Biochemist: The target is a DUF6894 domain-containing protein from Mesorhizobium, with this sequence: MARFFFDTGDRDLVLQDEIGVECAGLEEVRRVGFEGLIDLTRDALKSVDGQKLFVEVRDENGDKVLRLSLSLQIKLMR

The starting design is an 85-residue minibinder: MIKKIKLSENETLYIIEKGDVLRIIVRVRKKKDEDGNPYTIYDARFYLKKDGELIEYRFVLVPESELSEEDVFFNVEKFYDIVKN

Here is the predicted structure of the unmutated complex.
Amino acid sequence: MARFFFDTGDRDLVLQDEIGVECAGLEEVRRVGFEGLIDLTRDALKSVDGQKLFVEVRDENGDKVLRLSLSLQIKLMR
Amino acid sequence: MIKKIKLSENETLYIIEKGDVLRIIVRVRKKKDEDGNPYTIYDARFYLKKDGELIEYRFVLVPESELSEEDVFFNVEKFYDIVKN
């Protein structure tokens, strides 16, 4: 078990995780990261389209161990 | 139902039918960056009707390491829940 910090946001604004989450390994880190990205996506869909979102995970040493990037687009296909 | 079509060594297509969504297409593309490092693009498109309008939701995910098929389907389930609402 180690503690990982899940920074979230878009290209203009990053919310740094000062609490962290204890994870048993990289598989759990990926799962928690995806859940965070999904939450950001849900919120972004309530506003305008064309969002670019990401989650960046740091270990206890401050080293980047994972980056998840998502681009979403909504198109009316009339 | 899930159909998997391997188009090339570097490109796989998943065609997924789920609930009232008309079609879900996930295109997985393996590429290399400017320094020659491999990366994979997961391009998911959801086609559904809302209030009589056909809408395409496109999610492009670029993780630093490849996802297992289980992780791909996990993400599709979560994105489905988001677009269905």

How does it sit on the target?

Structural biologist: The structures and binding changes here all come from computation, with nothing measured at the bench. The binder's fifth strand pairs with a target strand, through backbone hydrogen bonds running from target Ser69 to Met77. The binder's helix lies against a target helix, covering target Phe34, Ile38 and Thr41. Salt bridges join binder Glu64 to target Lys64 and binder Asp71 to target Arg31.

Biochemist: Each round mutates the best binder so far, the parent. What does p.Val60Phe do?

Structural biologist: It gives a predicted loss, so the parent stays. Binder Val60, in the fifth strand, makes a backbone hydrogen bond with target Ser71. With phenylalanine, the binder cannot be placed reliably. Valine favors strand geometry, and a bulky ring may disturb the pairing.

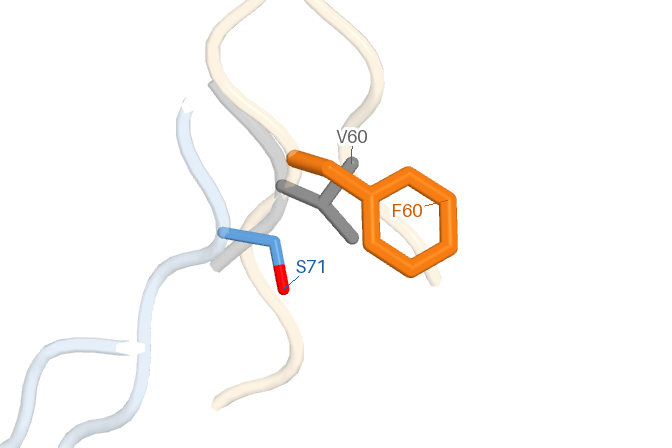
The p.Val60Phe site beside target Ser71, with the old side chain in gray, the new one in orange and the target in blue. The close-ups each come from a single predicted structure, whose polar contacts are dashed; the text counts only contacts that most of the models share.

Biochemist: And p.Leu61Glu, next along the strand?

Structural biologist: That is predicted to stabilize the complex, and it becomes the parent. The leucine rests against target Phe34, whereas the glutamate only grazes target Phe34, Ser69 and Leu70. Binder Lys78 and Phe79 now reach that Phe34, and binder Tyr57 trades target Leu45 for Leu72. Binder Phe59 leaves target Thr41, and binder Val62 loses its backbone bond to target Ser69. The benefit may come from this repacking more than from the glutamate's own contacts.

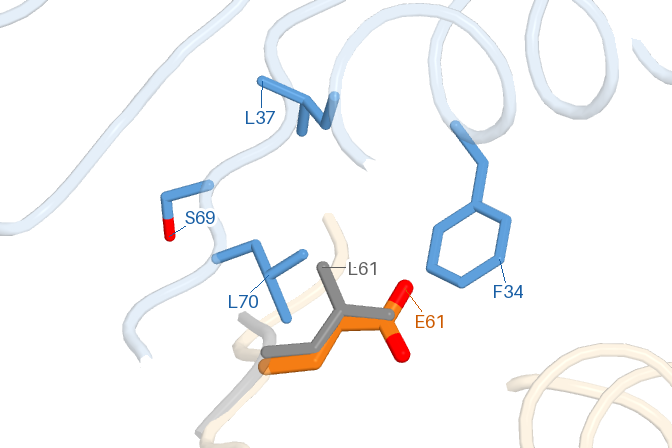
The p.Leu61Glu site with target Phe34, Leu37, Ser69 and Leu70.

Biochemist: What about p.Asn75Leu, in the binder's helix?

Structural biologist: A predicted loss, and it is dropped. The asparagine lies against target Phe34, and leucine adds target Ile38. But binder Lys78 and Phe79 come off target Phe34, binder Tyr57 returns from target Leu72 to Leu45, and binder Phe59 and Phe79 pick up target Thr41. Much of the previous rearrangement is undone, which may outweigh the added hydrophobic contact.

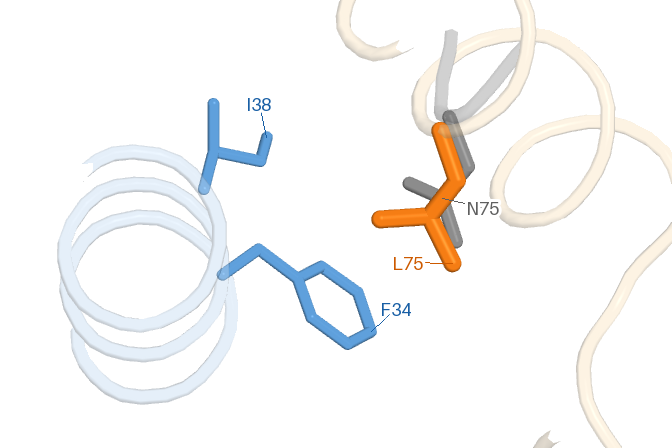
The p.Asn75Leu site with target Phe34 and Ile38.

Biochemist: How does p.Asn85Gln fare, at the binder's C-terminus?

Structural biologist: It brings a predicted gain and is carried forward. The asparagine has no lasting contact with the target, while glutamine settles against target Arg42. An extra methylene plausibly gives the same amide enough reach to meet the target helix.

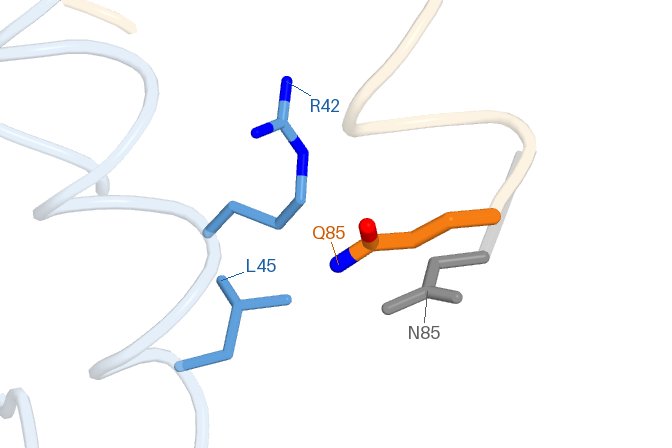
The p.Asn85Gln site with target Arg42 and Leu45.

Biochemist: What happens with p.Arg23Leu, in the third strand?

Structural biologist: It is predicted to destabilize the complex greatly, so arginine stays. Binder Arg23 has no consistent partner on the target, yet the variant has no dependable placement. The contacts don't explain this; an effect on the binder's own fold is one possibility.

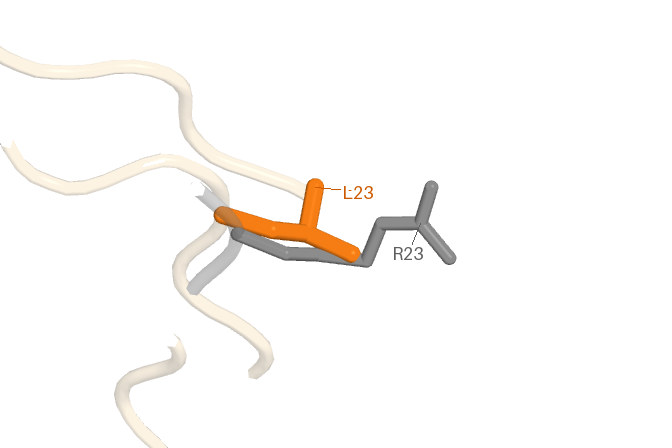
The p.Arg23Leu variant overlaid on the parent's pose, with no target residue near enough to draw.

Biochemist: Back in the fifth strand, what of p.Tyr57Trp?

Structural biologist: The predicted loss is large, and the parent is unchanged. Binder Tyr57 sits against target Leu72 and Ile74, hydrophobic side chains on the paired strand. With tryptophan, the binding arrangement becomes uncertain. The indole may fit poorly where tyrosine's ring and hydroxyl are accommodated.

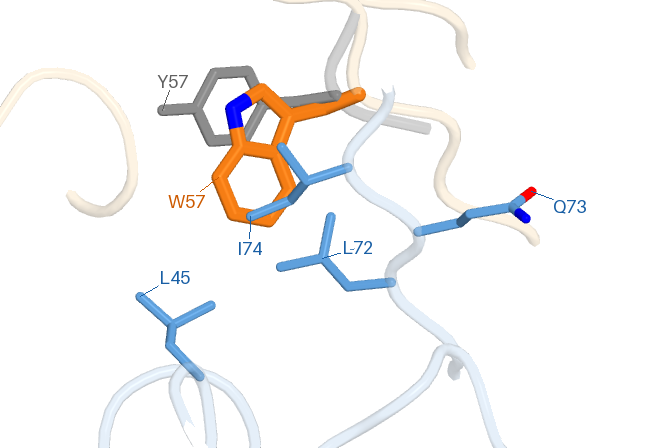
The p.Tyr57Trp variant overlaid on the parent's pose, with target Leu45, Leu72, Gln73 and Ile74.

Biochemist: And p.Leu67Ile together with p.Glu70Asp?

Structural biologist: The pair is predicted to stabilize the complex, and both join the parent. At binder loop position 67, leucine and isoleucine alike just brush target Arg30. In the binder's helix, Glu70 has no regular target contact, while the shorter Asp70 lightly touches target Arg31, whose charge suits it. Binder Ile82 regains contact with target Arg42, though binder Asp71 draws near the similarly negative target Glu27. A small adjustment of the helix may be responsible, but neither mutation can be credited alone.

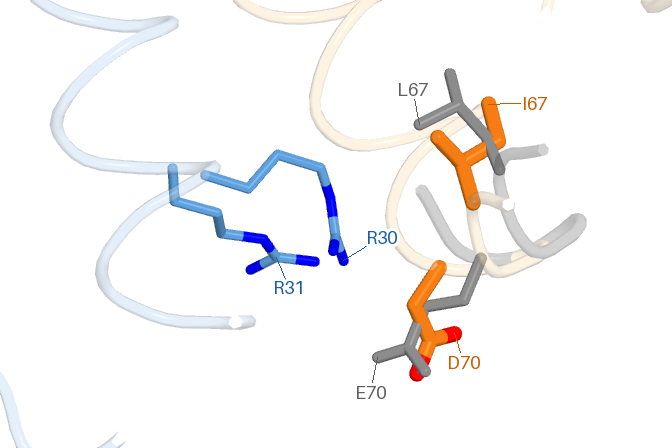
The p.Leu67Ile and p.Glu70Asp sites with target Arg30 and Arg31.

Biochemist: What does p.Val62Ile do?

Structural biologist: It produces a large predicted loss and is discarded. In this parent, binder Val62 again makes its backbone hydrogen bond with target Ser69, at the end of the fifth strand. Isoleucine leaves no trustworthy model of the complex. Since it is also hydrophobic and beta-branched, the position seems sensitive to exact shape.

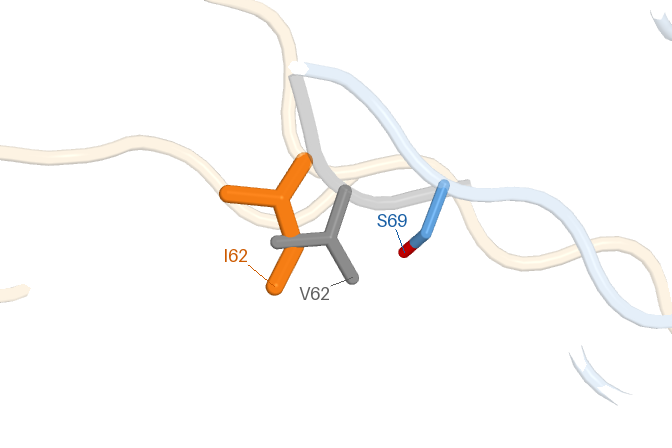
The p.Val62Ile variant overlaid on the parent's pose, with target Ser69.

Biochemist: Suppose p.Val62Ile comes with p.Glu66Pro, in the following loop?

Structural biologist: The complex is predicted to be strongly destabilized, and neither is kept. Binder Val62 bonds to target Ser69 and binder Glu66 skims target Arg30, but neither replacement holds a target contact. The binder shifts, and its Ile82 leaves target Arg42. Proline restricts a loop's backbone, but here it does not rescue the isoleucine, and its own effect is unknown.

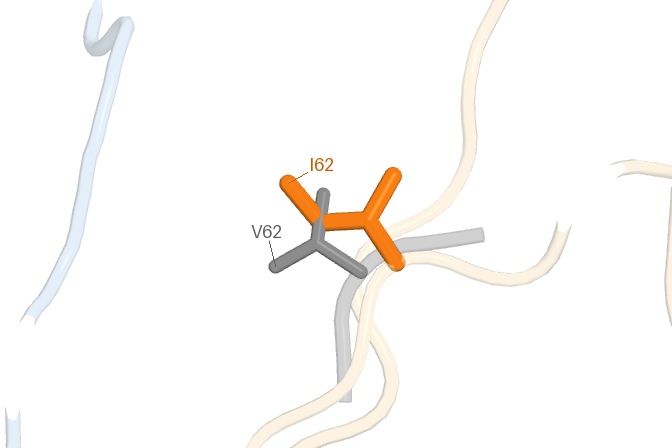
The p.Val62Ile site with the parent binder overlaid on the new pose, and no target residue near enough to draw.

Biochemist: How about p.Lys49Ile, in the fourth strand?

Structural biologist: A large predicted loss, so lysine remains. Binder Lys49 does not steadily engage the target, yet with isoleucine the binder's position is unresolved. The interface offers no explanation, although removing a charge could affect the binder's own sheet.

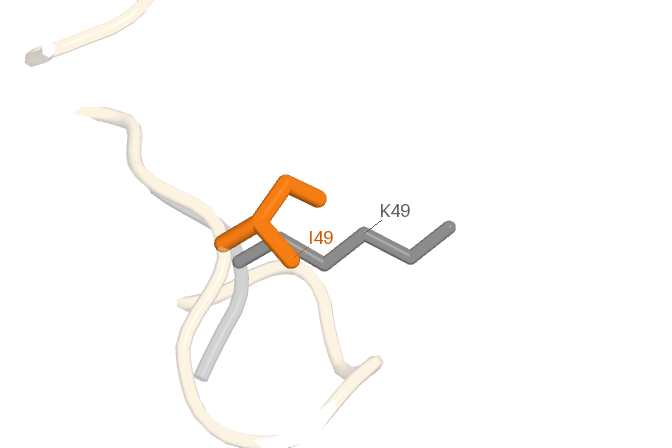
The p.Lys49Ile site, with no target residue near enough to draw.

Biochemist: What is the result for p.Tyr57Glu?

Structural biologist: It is predicted to destabilize the complex severely and is set aside. The tyrosine covers target Leu72 and Ile74, and the glutamate variant finds no convincing position. A carboxylate is probably a poor substitute for a ring against those nonpolar side chains.

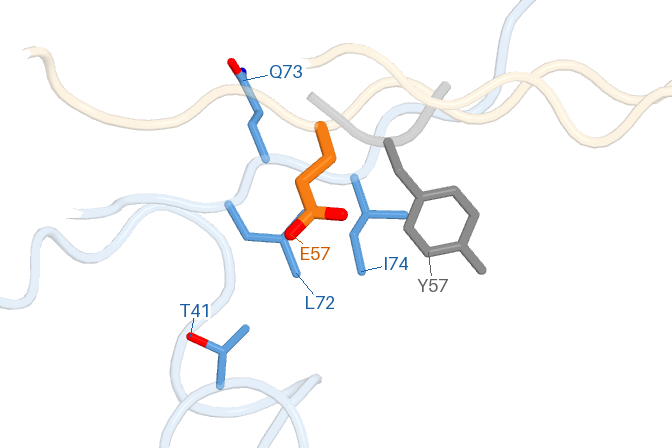
The p.Tyr57Glu variant overlaid on the parent's pose, with target Thr41, Leu72, Gln73 and Ile74.

Biochemist: And p.Glu61Leu, which restores the starting residue?

Structural biologist: Predicted binding is essentially unchanged, and the parent keeps glutamate. By now binder Glu61 rests on target Phe34. Leucine touches both that ring and target Leu70, and binder Pro63 gains target Phe34 and Leu68, but binder Lys78 and Phe79 lose target Phe34. Binder Asp70 also replaces Asp71 as the acid near target Glu27. These look like comparable ways of covering the same patch, so glutamate's earlier advantage seems to depend on the surrounding sequence.

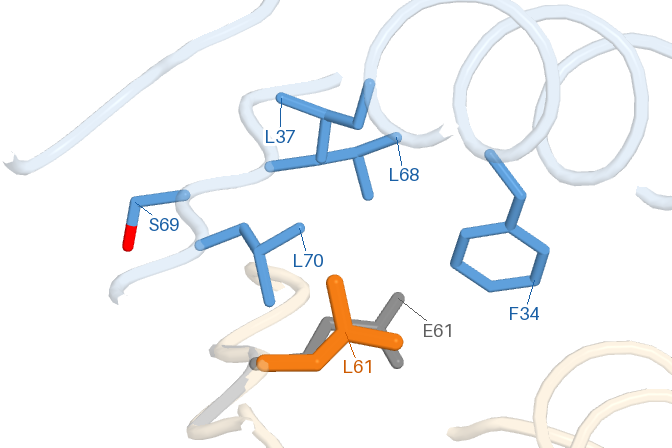
The p.Glu61Leu site with target Phe34, Leu37, Leu68, Ser69 and Leu70.

Biochemist: Where does p.Val62Tyr lead?

Structural biologist: To a predicted loss, leaving the parent in place. Valine's backbone bond to target Ser69 gives way to a tyrosine contact with target Lys52. Binder Glu64 loses both its salt bridge to target Lys64 and its backbone bond to target Arg67. Binder Asp71 moves away from target Glu27, but that relief apparently cannot offset the frayed pairing. Tyrosine costs less than isoleucine does, so size alone cannot explain this position.

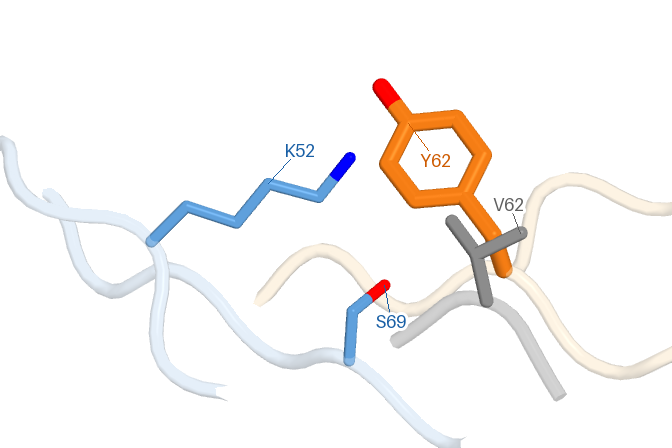
The p.Val62Tyr site with target Lys52 and Ser69.

Biochemist: What about p.Leu48Ala combined with p.Tyr57Trp?

Structural biologist: Together they give a large predicted loss, and neither is retained. Binder Leu48, in the fourth strand, has no persistent target contact, while binder Tyr57 lies on target Leu72 and Ile74. The double mutant cannot be positioned with any certainty. Tryptophan alone behaves similarly, so the alanine offers no rescue, and its separate effect stays unclear.

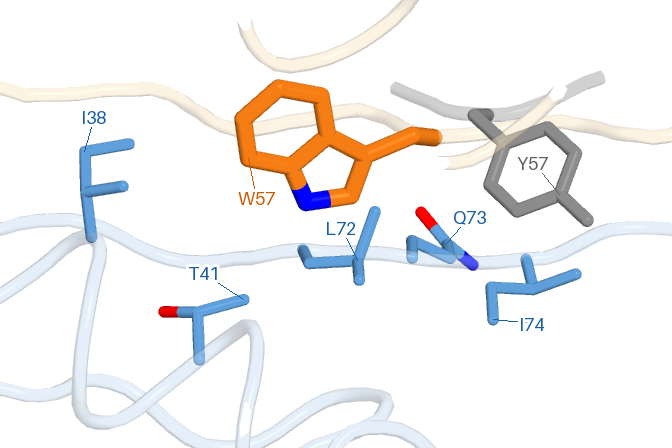
The p.Tyr57Trp site in the double mutant, overlaid on the parent's pose, with target Ile38, Thr41, Leu72, Gln73 and Ile74.

Biochemist: And p.Tyr57Phe?

Structural biologist: That is predicted to destabilize the complex sharply, so tyrosine stays. Phenylalanine keeps the ring that meets target Leu72 and Ile74 in the parent, yet no reliable complex emerges. All the replacements tried lack the phenolic hydroxyl, which suggests that it matters, though the contacts show no hydrogen bond from it to the target.

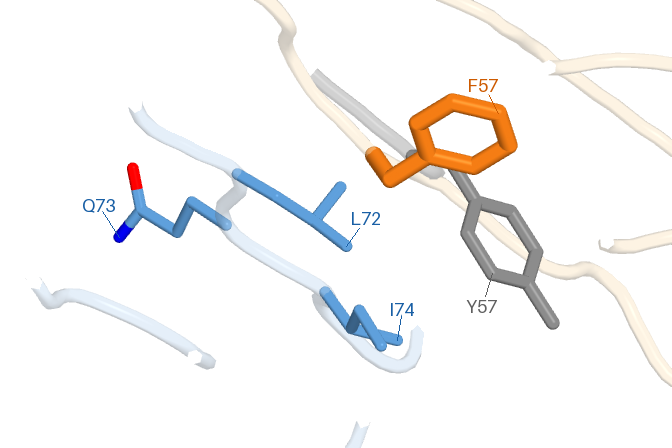
The p.Tyr57Phe variant overlaid on the parent's pose, with target Leu72, Gln73 and Ile74.

Biochemist: How do p.Val62Leu and p.Phe74Arg do together?

Structural biologist: The predicted loss is large, and the parent stands. Binder Val62 pairs with target Ser69, and binder Phe74, in the helix, lies across target Arg31, Phe34 and Glu35. How the variant would dock is unclear. Arginine removes an aromatic surface and could repel target Arg31, but other replacements of binder Val62 are unfavorable by themselves, so the blame cannot be divided.

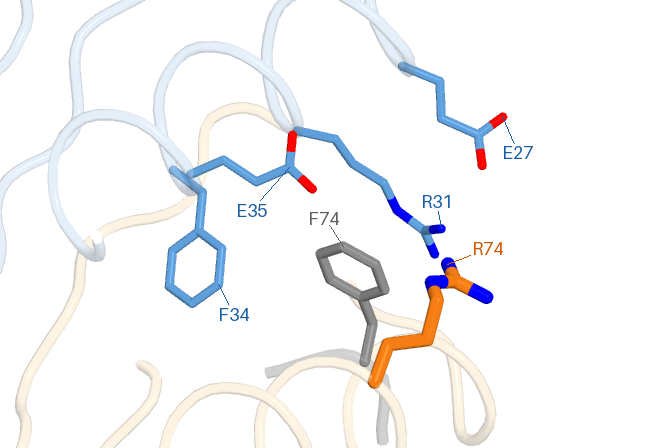
The p.Phe74Arg site in the double mutant, overlaid on the parent's pose, with target Glu27, Arg31, Phe34 and Glu35.

Biochemist: Which design comes out best overall?

Structural biologist: The one carrying p.Leu61Glu, p.Leu67Ile, p.Glu70Asp and p.Asn85Gln. It shows a large predicted gain over the start, and its interface is modelled with confidence. Its sequence is: MIKKIKLSENETLYIIEKGDVLRIIVRVRKKKDEDGNPYTIYDARFYLKKDGELIEYRFVEVPESEISEDDVFFNVEKFYDIVKQ

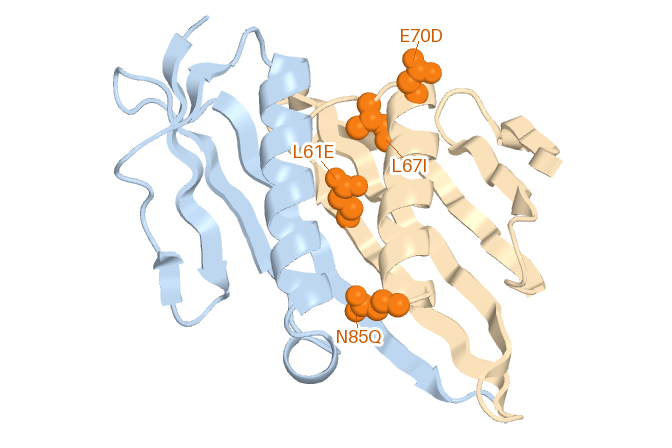
The whole final complex, with the target in pale blue, the binder in pale orange and the side chains that differ from the start as orange spheres.

Biochemist: So what does this target want from a binder?

Structural biologist: The predictions favor a strand whose backbone, at binder positions 54, 56, 58, 60 and 62, pairs with the target from Met77 to Ser69. Binder Glu64 extends that pairing to target Arg67 and forms a salt bridge with target Lys64. Among the residues tried, the binder does best with valine at 60 and 62 and with tyrosine at 57, against target Leu72 and Ile74. Position 61 accepts glutamate or leucine in the final setting.

They also favor a helix that covers target Phe34 and Ile38 with nonpolar surface, supplied by binder Phe74, Phe79, Ile82 and the stem of Lys78. Polar partners line its edge: binder Asp71 meets target Arg30 and Arg31, binder Lys78 meets target Glu35, and binder Gln85 reaches the backbone of target Arg42 with a hydrogen bond.

In the binder, the predictions disfavor replacing Tyr57, even with another aromatic, enlarging Val60 or Val62, and putting leucine at 75. They also disfavor trading Arg23 or Lys49 for the hydrophobic residues tried, even though neither steadily touches the target.